# Side-chain replacements in an antibody Fv against a plasmid stabilization protein

The target is a plasmid stabilization system protein from Flavobacteriaceae.

Target sequence: MNVEITEIAEKTFYQIISNYNDSKSAKFSSQTLSVIQMIAQNNHIGSKYKKTCFRKFLISNQVYLFYTIEKQTIYIALFWDNKRNPTELDVILNF

Starting Fv, numbered sequentially along each chain: VH: QVQLVQSGAEVKKPGASVKVSCKAFGYRFTVYYIHWVRQAPGQGLEWVGWINPRNGDTNYAQKFQGRVTMTRDTSISTAYMELSRLRSDDTAVYYCARELLRYTPLDIWGQGTMVTVSS VL: DIQMTQSPSSVSASVGDRVTIACRASESISGYLNWYQQRPGKAPQLLIYAASNLQSGVPSRFSGSGSGTDFTLTINSLQPEDFATYYCQQYLSYPYTFGGGTKLEIK

Structure prediction before any mutation:
Amino acid sequence: MNVEITEIAEKTFYQIISNYNDSKSAKFSSQTLSVIQMIAQNNHIGSKYKKTCFRKFLISNQVYLFYTIEKQTIYIALFWDNKRNPTELDVILNF
Amino acid sequence: QVQLVQSGAEVKKPGASVKVSCKAFGYRFTVYYIHWVRQAPGQGLEWVGWINPRNGDTNYAQKFQGRVTMTRDTSISTAYMELSRLRSDDTAVYYCARELLRYTPLDIWGQGTMVTVSS
Amino acid sequence: DIQMTQSPSSVSASVGDRVTIACRASESISGYLNWYQQRPGKAPQLLIYAASNLQSGVPSRFSGSGSGTDFTLTINSLQPEDFATYYCQQYLSYPYTFGGGTKLEIK
Repeated sequence: MNVEITEIAEKTFYQIISNYNDSKSAKFSSQTLSVIQMIAQNNHIGSKYKKTCFRKFLISNQVYLFYTIEKQTIYIALFWDNKRNPTELDVILNF
Repeated sequence: QVQLVQSGAEVKKPGASVKVSCKAFGYRFTVYYIHWVRQAPGQGLEWVGWINPRNGDTNYAQKFQGRVTMTRDTSISTAYMELSRLRSDDTAVYYCARELLRYTPLDIWGQGTMVTVSS
Repeated sequence: DIQMTQSPSSVSASVGDRVTIACRASESISGYLNWYQQRPGKAPQLLIYAASNLQSGVPSRFSGSGSGTDFTLTINSLQPEDFATYYCQQYLSYPYTFGGGTKLEIK
């Protein structure tokens, strides 16, 4: 499985860890890689998000990874802090 | 198959420059940072710097500032490292390796390029 | 710069043995430590990331532990393919720095 990350996903990753100390950033990064590895082994492990093509998986406490699978590639679309305004999520996903 | 394939061995004289290439296969080149790491014969590993292929941003170890230039050509999925004013202690195998995000590991490495600097 | 010190510099061991390799950082790196295996004439290969997480495809006989400044790589039940040089690497801050390596040799 190949892994690709969108520009928006990269931006939201760094926005989330900008509020973390080094220890929490390291833990979050390792949890992210762990989740990506699980998705590579079991593509449908995340929950479908509404009527979209996206799936979501909880990385930590309140942060979701949104992704899609196309052929042999995992597309990381967004890192979402669930404490943000939920109406922003659908706008960002272009839903 | 995901891999990084590097250019062939180089023999240079002191004072010359060398440019090593690193071509990406099996993934979207612009998604991953490319790091360069060198290893002198019989010695450990030394970080040289990175380039972000998406925008061309670079970060060099202070030891190499002023002597190293990292570039890329996204149309052929290739990163380059050029080292100038070569000295005998620049003799090493030069590796490229990819990184998904800050605070993630170097997961795929190129096969290495031997650069020999001798008078 | 954060200095990484590995010990021992070499180990002589037999197939089936359990080997422990230590890595110490000159200042706290939290959990920002990777372990690499390098076979003679080959590029390094990632074994462990973030101190204790096994990279995909790496055998479960490899494990990592530690945090802060002191870290350990353990190889249970050595196999012939495990005879190589092992490097730790911190990635908390630039420049990334590596330990001096531990060469694991067949007895």

Every structure here, and every gain, loss or lack of change in binding, is computed rather than measured.

## Mutant 1

Changing heavy-chain glycine 26 to asparagine and heavy-chain valine 31 to glutamine reduces predicted binding, so the starting design remains the parent. Gln31 still lies against target Glu4 and Ile5 and adds a hydrogen bond to the Ile5 backbone. However, position 26 loses its backbone hydrogen bond to target Asn2, and heavy-chain Tyr32 loses its bond to the target Val3 backbone. The losses apparently outweigh the gain.

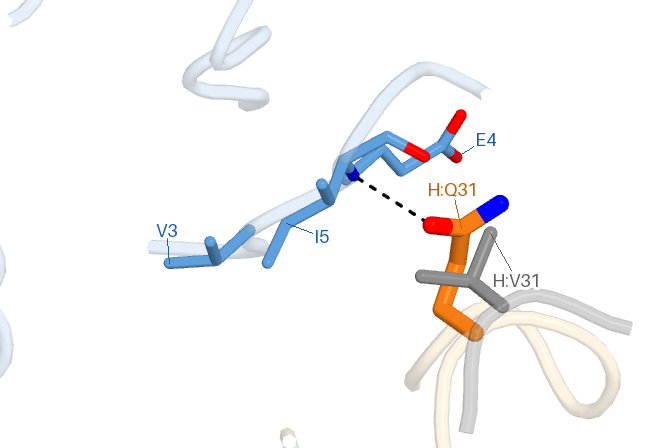
Heavy-chain valine 31 (gray) to glutamine (orange), with target Val3, Glu4 and Ile5 (blue). Dashes in these pictures mark polar contacts in a single prediction; the text counts only contacts that most of the models share.

## Mutant 2

Heavy-chain threonine 104 to tyrosine is expected to hurt and is dropped. In CDR-H3, the threonine rests on target Leu33, while the tyrosine also reaches Phe13 and Thr32. These broader contacts do not explain the decline, although fitting in the ring may carry a cost.

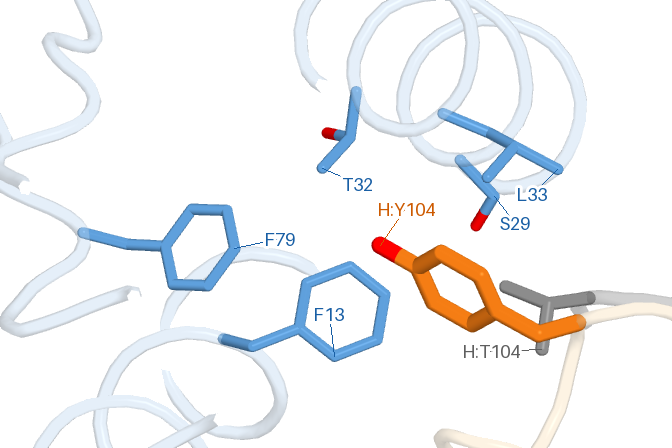
Heavy-chain threonine 104 to tyrosine, near target Phe13, Thr32 and Leu33.

## Mutant 3

With heavy-chain tyrosine 103 to tryptophan and light-chain serine 30 to arginine, predicted affinity decreases sharply, and the parent stays. Trp103 keeps the tyrosine's contact with target Ile17 and adds Ser25. Arg30 settles against target Ser23, which the serine only grazes. Both replacements add bulk beside the same target helix, so crowding is plausible, but neither can be blamed alone.

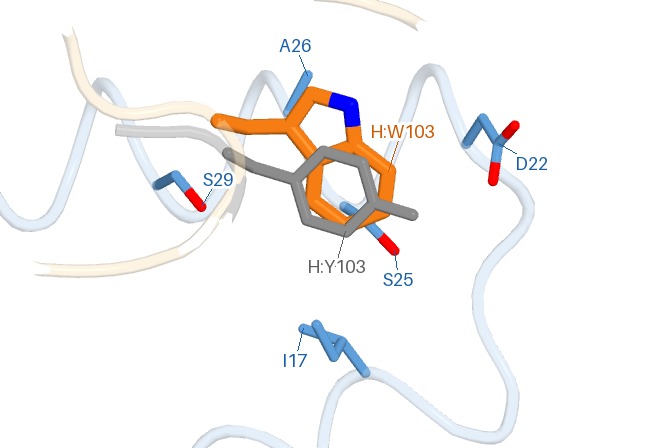
Heavy-chain tyrosine 103 to tryptophan, near target Ile17, Ser25 and Ala26.

## Mutant 4

Heavy-chain tyrosine 103 to threonine, paired with light-chain serine 56 to arginine, greatly reduces predicted binding. Neither is kept. In the parent, Tyr103 leans on target Ile17 and Ser56 just brushes target Gln37. The mutant cannot be placed reliably on the target, so there are no new contacts to interpret.

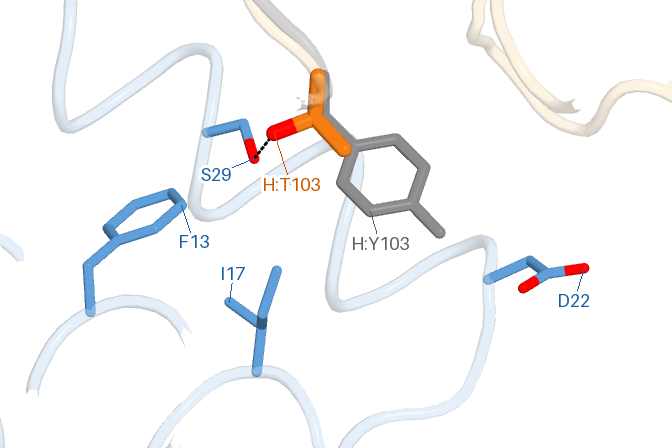
Heavy-chain tyrosine 103 to threonine, with target Phe13, Ile17, Asp22 and Ser29.

## Mutant 5

Heavy-chain tyrosine 103 to histidine and light-chain tyrosine 49 to leucine are together expected to hurt badly, and both are discarded. His103 meets target Ala26 in place of Ile17, while the shorter Leu49 nearly loses touch with target Leu33. Elsewhere, heavy-chain Leu101 comes off target Tyr14, and light-chain Tyr32 loses its hydrogen bond to the target Asp22 backbone, suggesting a general loosening.

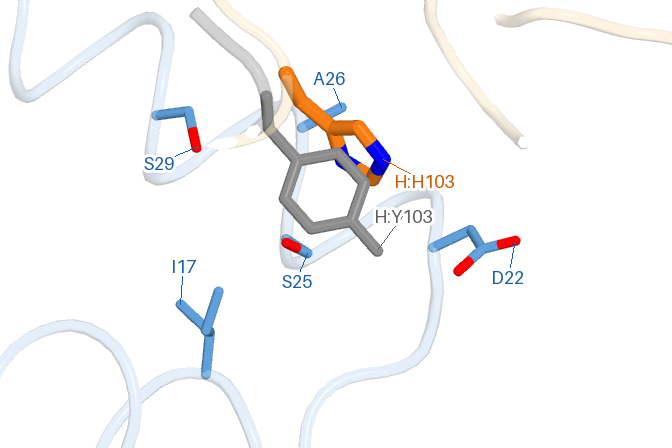
Heavy-chain tyrosine 103 to histidine, near target Ile17, Asp22 and Ala26.

## Mutant 6

After heavy-chain arginine 54 to glutamate and light-chain tyrosine 49 to threonine, predicted affinity falls steeply, and the parent stands. The modelled complex is too uncertain to read. In the parent, Arg54 forms salt bridges with target Glu7 and Glu10, and Tyr49 covers target Leu33. A glutamate would probably be repelled by that acidic patch, and threonine may be too short to reach the leucine.

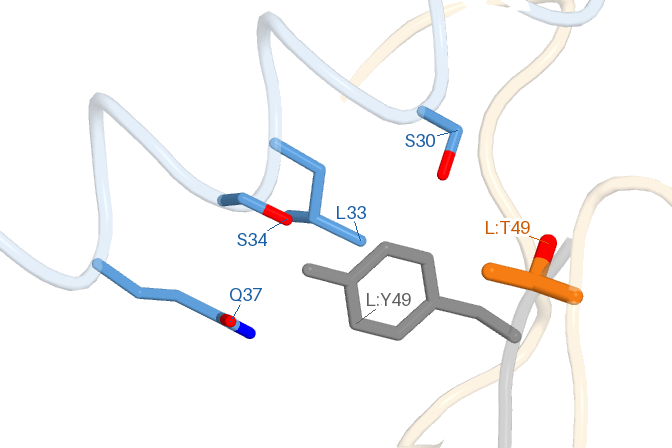
Light-chain tyrosine 49 to threonine, with target Ser30, Leu33, Ser34 and Gln37.

## Mutant 7

This mutant combines light-chain serine 30 to tyrosine with light-chain glutamine 55 to serine. Predicted binding is reduced, and the pair is set aside. Tyr30 turns glancing contacts with target Asp22 and Ser23 into fuller packing, while Ser55 gives up the glutamine's faint contact with target Gln37. Either the added bulk or the lost polar reach could be responsible.

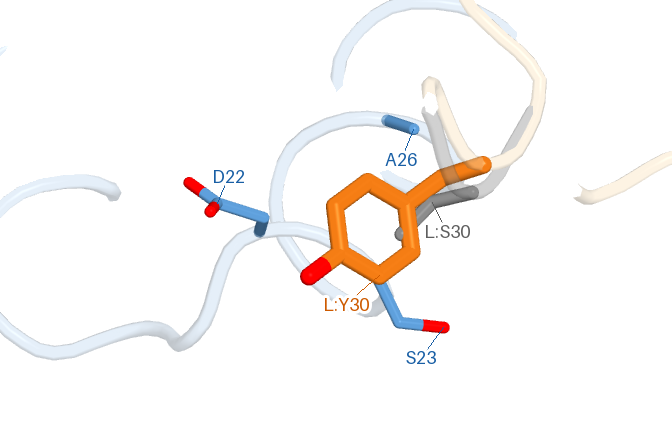
Light-chain serine 30 to tyrosine, beside target Asp22, Ser23 and Ala26.

## Mutant 8

Heavy-chain valine 31 to isoleucine decreases predicted affinity, so valine stays. Both side chains sit against target Glu4 and Ile5. The extra carbon gains no new partner, and the contacts offer no clear reason for the penalty.

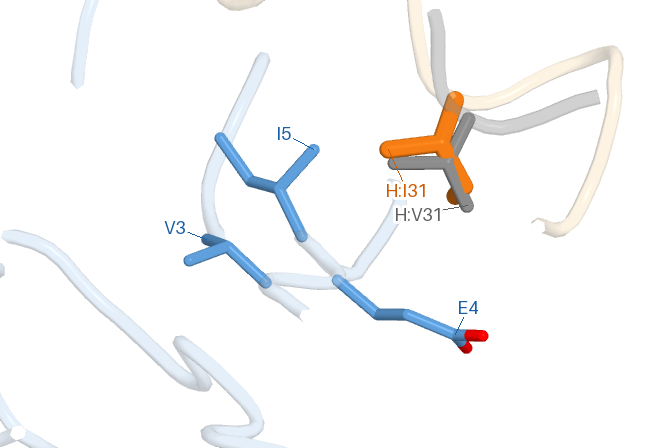
Heavy-chain valine 31 to isoleucine, beside target Val3, Glu4 and Ile5.

## Mutant 9

Light-chain serine 30 to proline leaves predicted binding essentially unchanged and is not adopted. The proline ring rests on target Ser23, whereas serine only skims Asp22 and Ser23. This part of CDR-L1 seems to tolerate a compact, rigid residue without profiting from it.

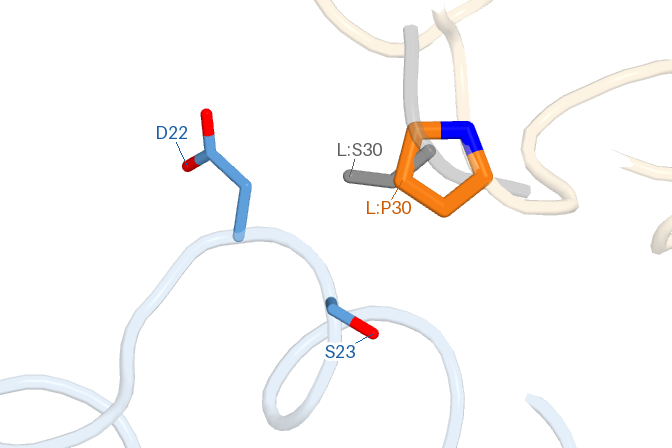
Light-chain serine 30 to proline, beside target Asp22 and Ser23.

## Mutant 10

Combining heavy-chain tyrosine 103 to arginine with light-chain tyrosine 49 to methionine is expected to hurt severely, so the parent is retained. The rings that meet target Ile17 and Leu33, respectively, give way to flexible chains. That may cost hydrophobic packing, but no trustworthy arrangement of the complex emerges to confirm it.

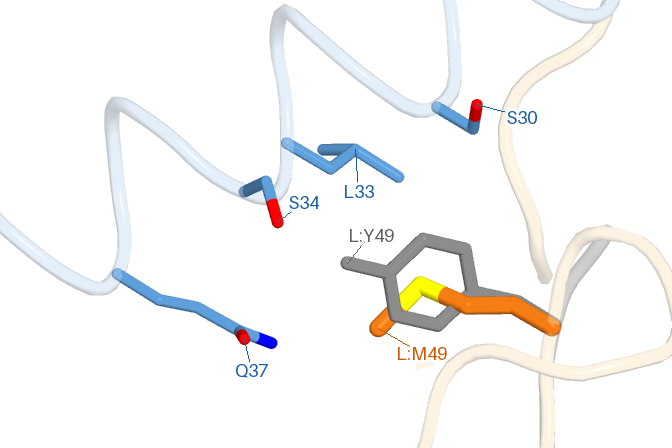
Light-chain tyrosine 49 to methionine, overlaid on the parent's pose, with target Leu33, Ser34 and Gln37.

## Mutant 11

With heavy-chain glycine 26 to methionine, predicted affinity stays about level, and glycine is kept. The hydrogen bond to target Asn2 survives. Because it comes from the binder's backbone, and the methionine side chain adds no contact, a neutral result makes sense.

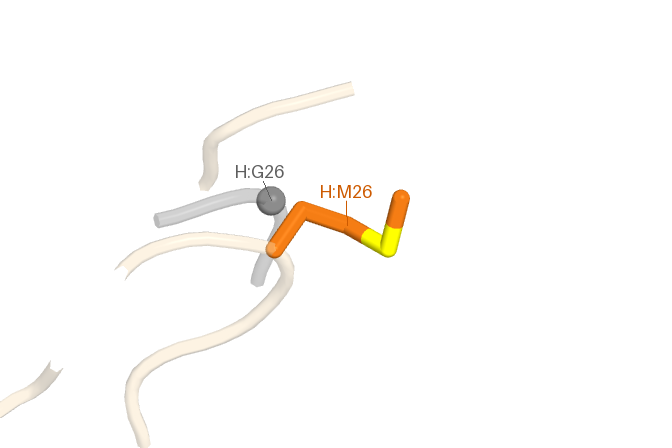
Heavy-chain glycine 26 to methionine, with no target residue close enough to draw.

## Mutant 12

Heavy-chain tyrosine 103 to glycine, together with light-chain tyrosine 32 to alanine, improves predicted binding, and this mutant becomes the parent. Gly103 gives up target Ile17 and only grazes Ser29. Ala32 retains a faint touch on target Ala26, where the tyrosine lies across Asp22, Ser25 and Ala26 and hydrogen-bonds to the backbones of Asp22 and Ala26.

The gains lie elsewhere. New hydrogen bonds join heavy-chain Tyr33 to target Tyr14, heavy-chain Asn52 to target Glu10, and the heavy-chain Arg102 backbone to target Ser29. Meanwhile, heavy-chain Gly26 and Tyr32 lose their bonds to target Asn2 and Val3, and heavy-chain Thr104 leaves target Leu33. Removing both rings may let the Fv settle differently against the helices, though neither replacement can be credited alone.

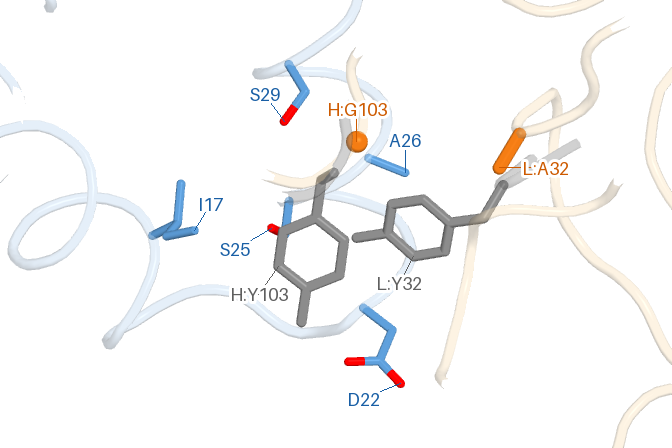
Light-chain tyrosine 32 to alanine and heavy-chain tyrosine 103 to glycine, with target Ile17, Asp22, Ser25, Ala26 and Ser29.

## Mutant 13

Light-chain serine 93 to arginine increases predicted affinity and is carried into the new parent. The serine scarcely reaches target Asp22, whereas the arginine lies against it and forms a salt bridge. Its length and positive charge suit that carboxylate and probably account for the gain.

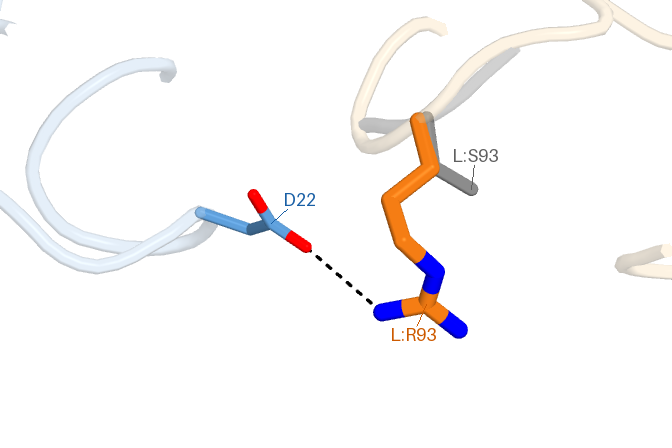
Light-chain serine 93 to arginine, beside target Asp22.

## Mutant 14

With heavy-chain arginine 54 to histidine and light-chain tyrosine 91 to threonine, predicted binding is greatly reduced, and the parent holds. Arg54 hydrogen-bonds to the target Ile5 backbone, lies along Glu7 and forms a salt bridge with Glu10. Histidine, shorter and mostly neutral, merely brushes Glu7. Thr91 loses the tyrosine's contact with target Ala26. The disruption appears to spread, since heavy-chain Tyr33 loses a hydrogen bond to target Glu10 and light-chain Arg93 no longer packs against target Asp22.

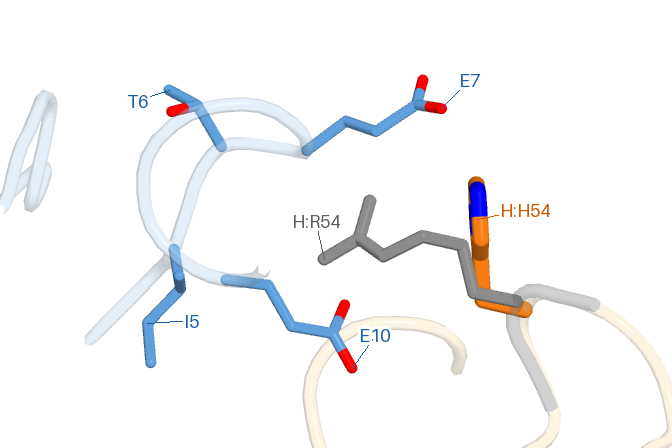
Heavy-chain arginine 54 to histidine, near target Ile5, Glu7 and Glu10.

## Mutant 15

Heavy-chain valine 31 to methionine is expected to hurt and is not kept. Methionine meets target Glu4 and Ile5, as valine does. Heavy-chain Tyr32 even regains its bond to the target Val3 backbone, and heavy-chain Arg102 gains a salt bridge to target Asp22, so the contacts leave the result unexplained. Together with the isoleucine and glutamine mutants, it suggests that this site prefers nothing larger than valine.

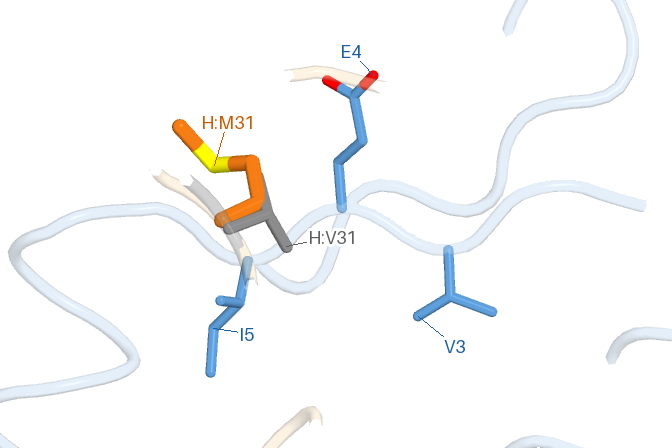
Heavy-chain valine 31 to methionine, beside target Val3, Glu4 and Ile5.

## The final design and what the target favors

Mutant 13 is the best overall, with predicted binding far better than at the start. It carries heavy-chain tyrosine 103 to glycine, light-chain tyrosine 32 to alanine and light-chain serine 93 to arginine, and its interface is modelled with confidence.

Final Fv: VH: QVQLVQSGAEVKKPGASVKVSCKAFGYRFTVYYIHWVRQAPGQGLEWVGWINPRNGDTNYAQKFQGRVTMTRDTSISTAYMELSRLRSDDTAVYYCARELLRGTPLDIWGQGTMVTVSS VL: DIQMTQSPSSVSASVGDRVTIACRASESISGALNWYQQRPGKAPQLLIYAASNLQSGVPSRFSGSGSGTDFTLTINSLQPEDFATYYCQQYLRYPYTFGGGTKLEIK

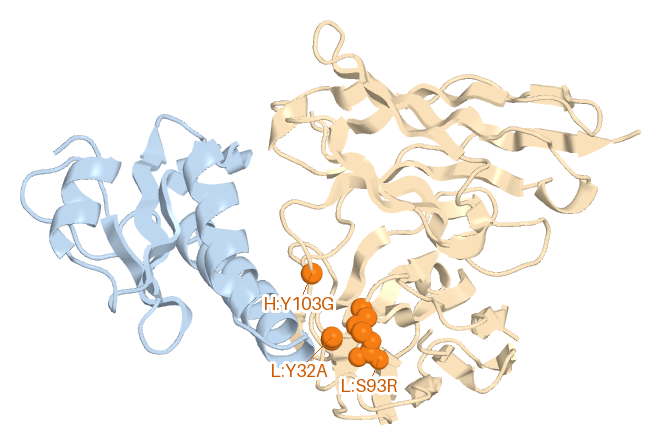
The final complex, with the target pale blue, the binder pale orange and the side chains that differ from the start as orange spheres.

The predictions favor long, positive side chains opposite the target's acids: heavy-chain Arg28 at Glu4, heavy-chain Arg54 at Glu7 and Glu10, and light-chain Arg93 at Asp22. The hydrophobic surface takes nonpolar partners, with heavy-chain Leu101 on target Ile5, Phe13 and Phe79, and heavy-chain Pro105 and light-chain Tyr49 on target Leu33. Hydrogen bonds complete the fit, from heavy-chain Tyr33, Asn52 and Arg102 around target Glu10, Tyr14 and Ser29, and from light-chain Tyr49 and Gln55 to target Gln37.

Small residues are favored at heavy-chain 103 and light-chain 32, at least as a pair. The predictions argue against enlarging heavy-chain Val31 or placing tyrosine at heavy-chain 104. They also discourage replacing heavy-chain Arg54 or light-chain Tyr49 or Tyr91, although that evidence comes only from double mutants. On this target, extra contact from a bigger side chain is a poor guide to predicted affinity.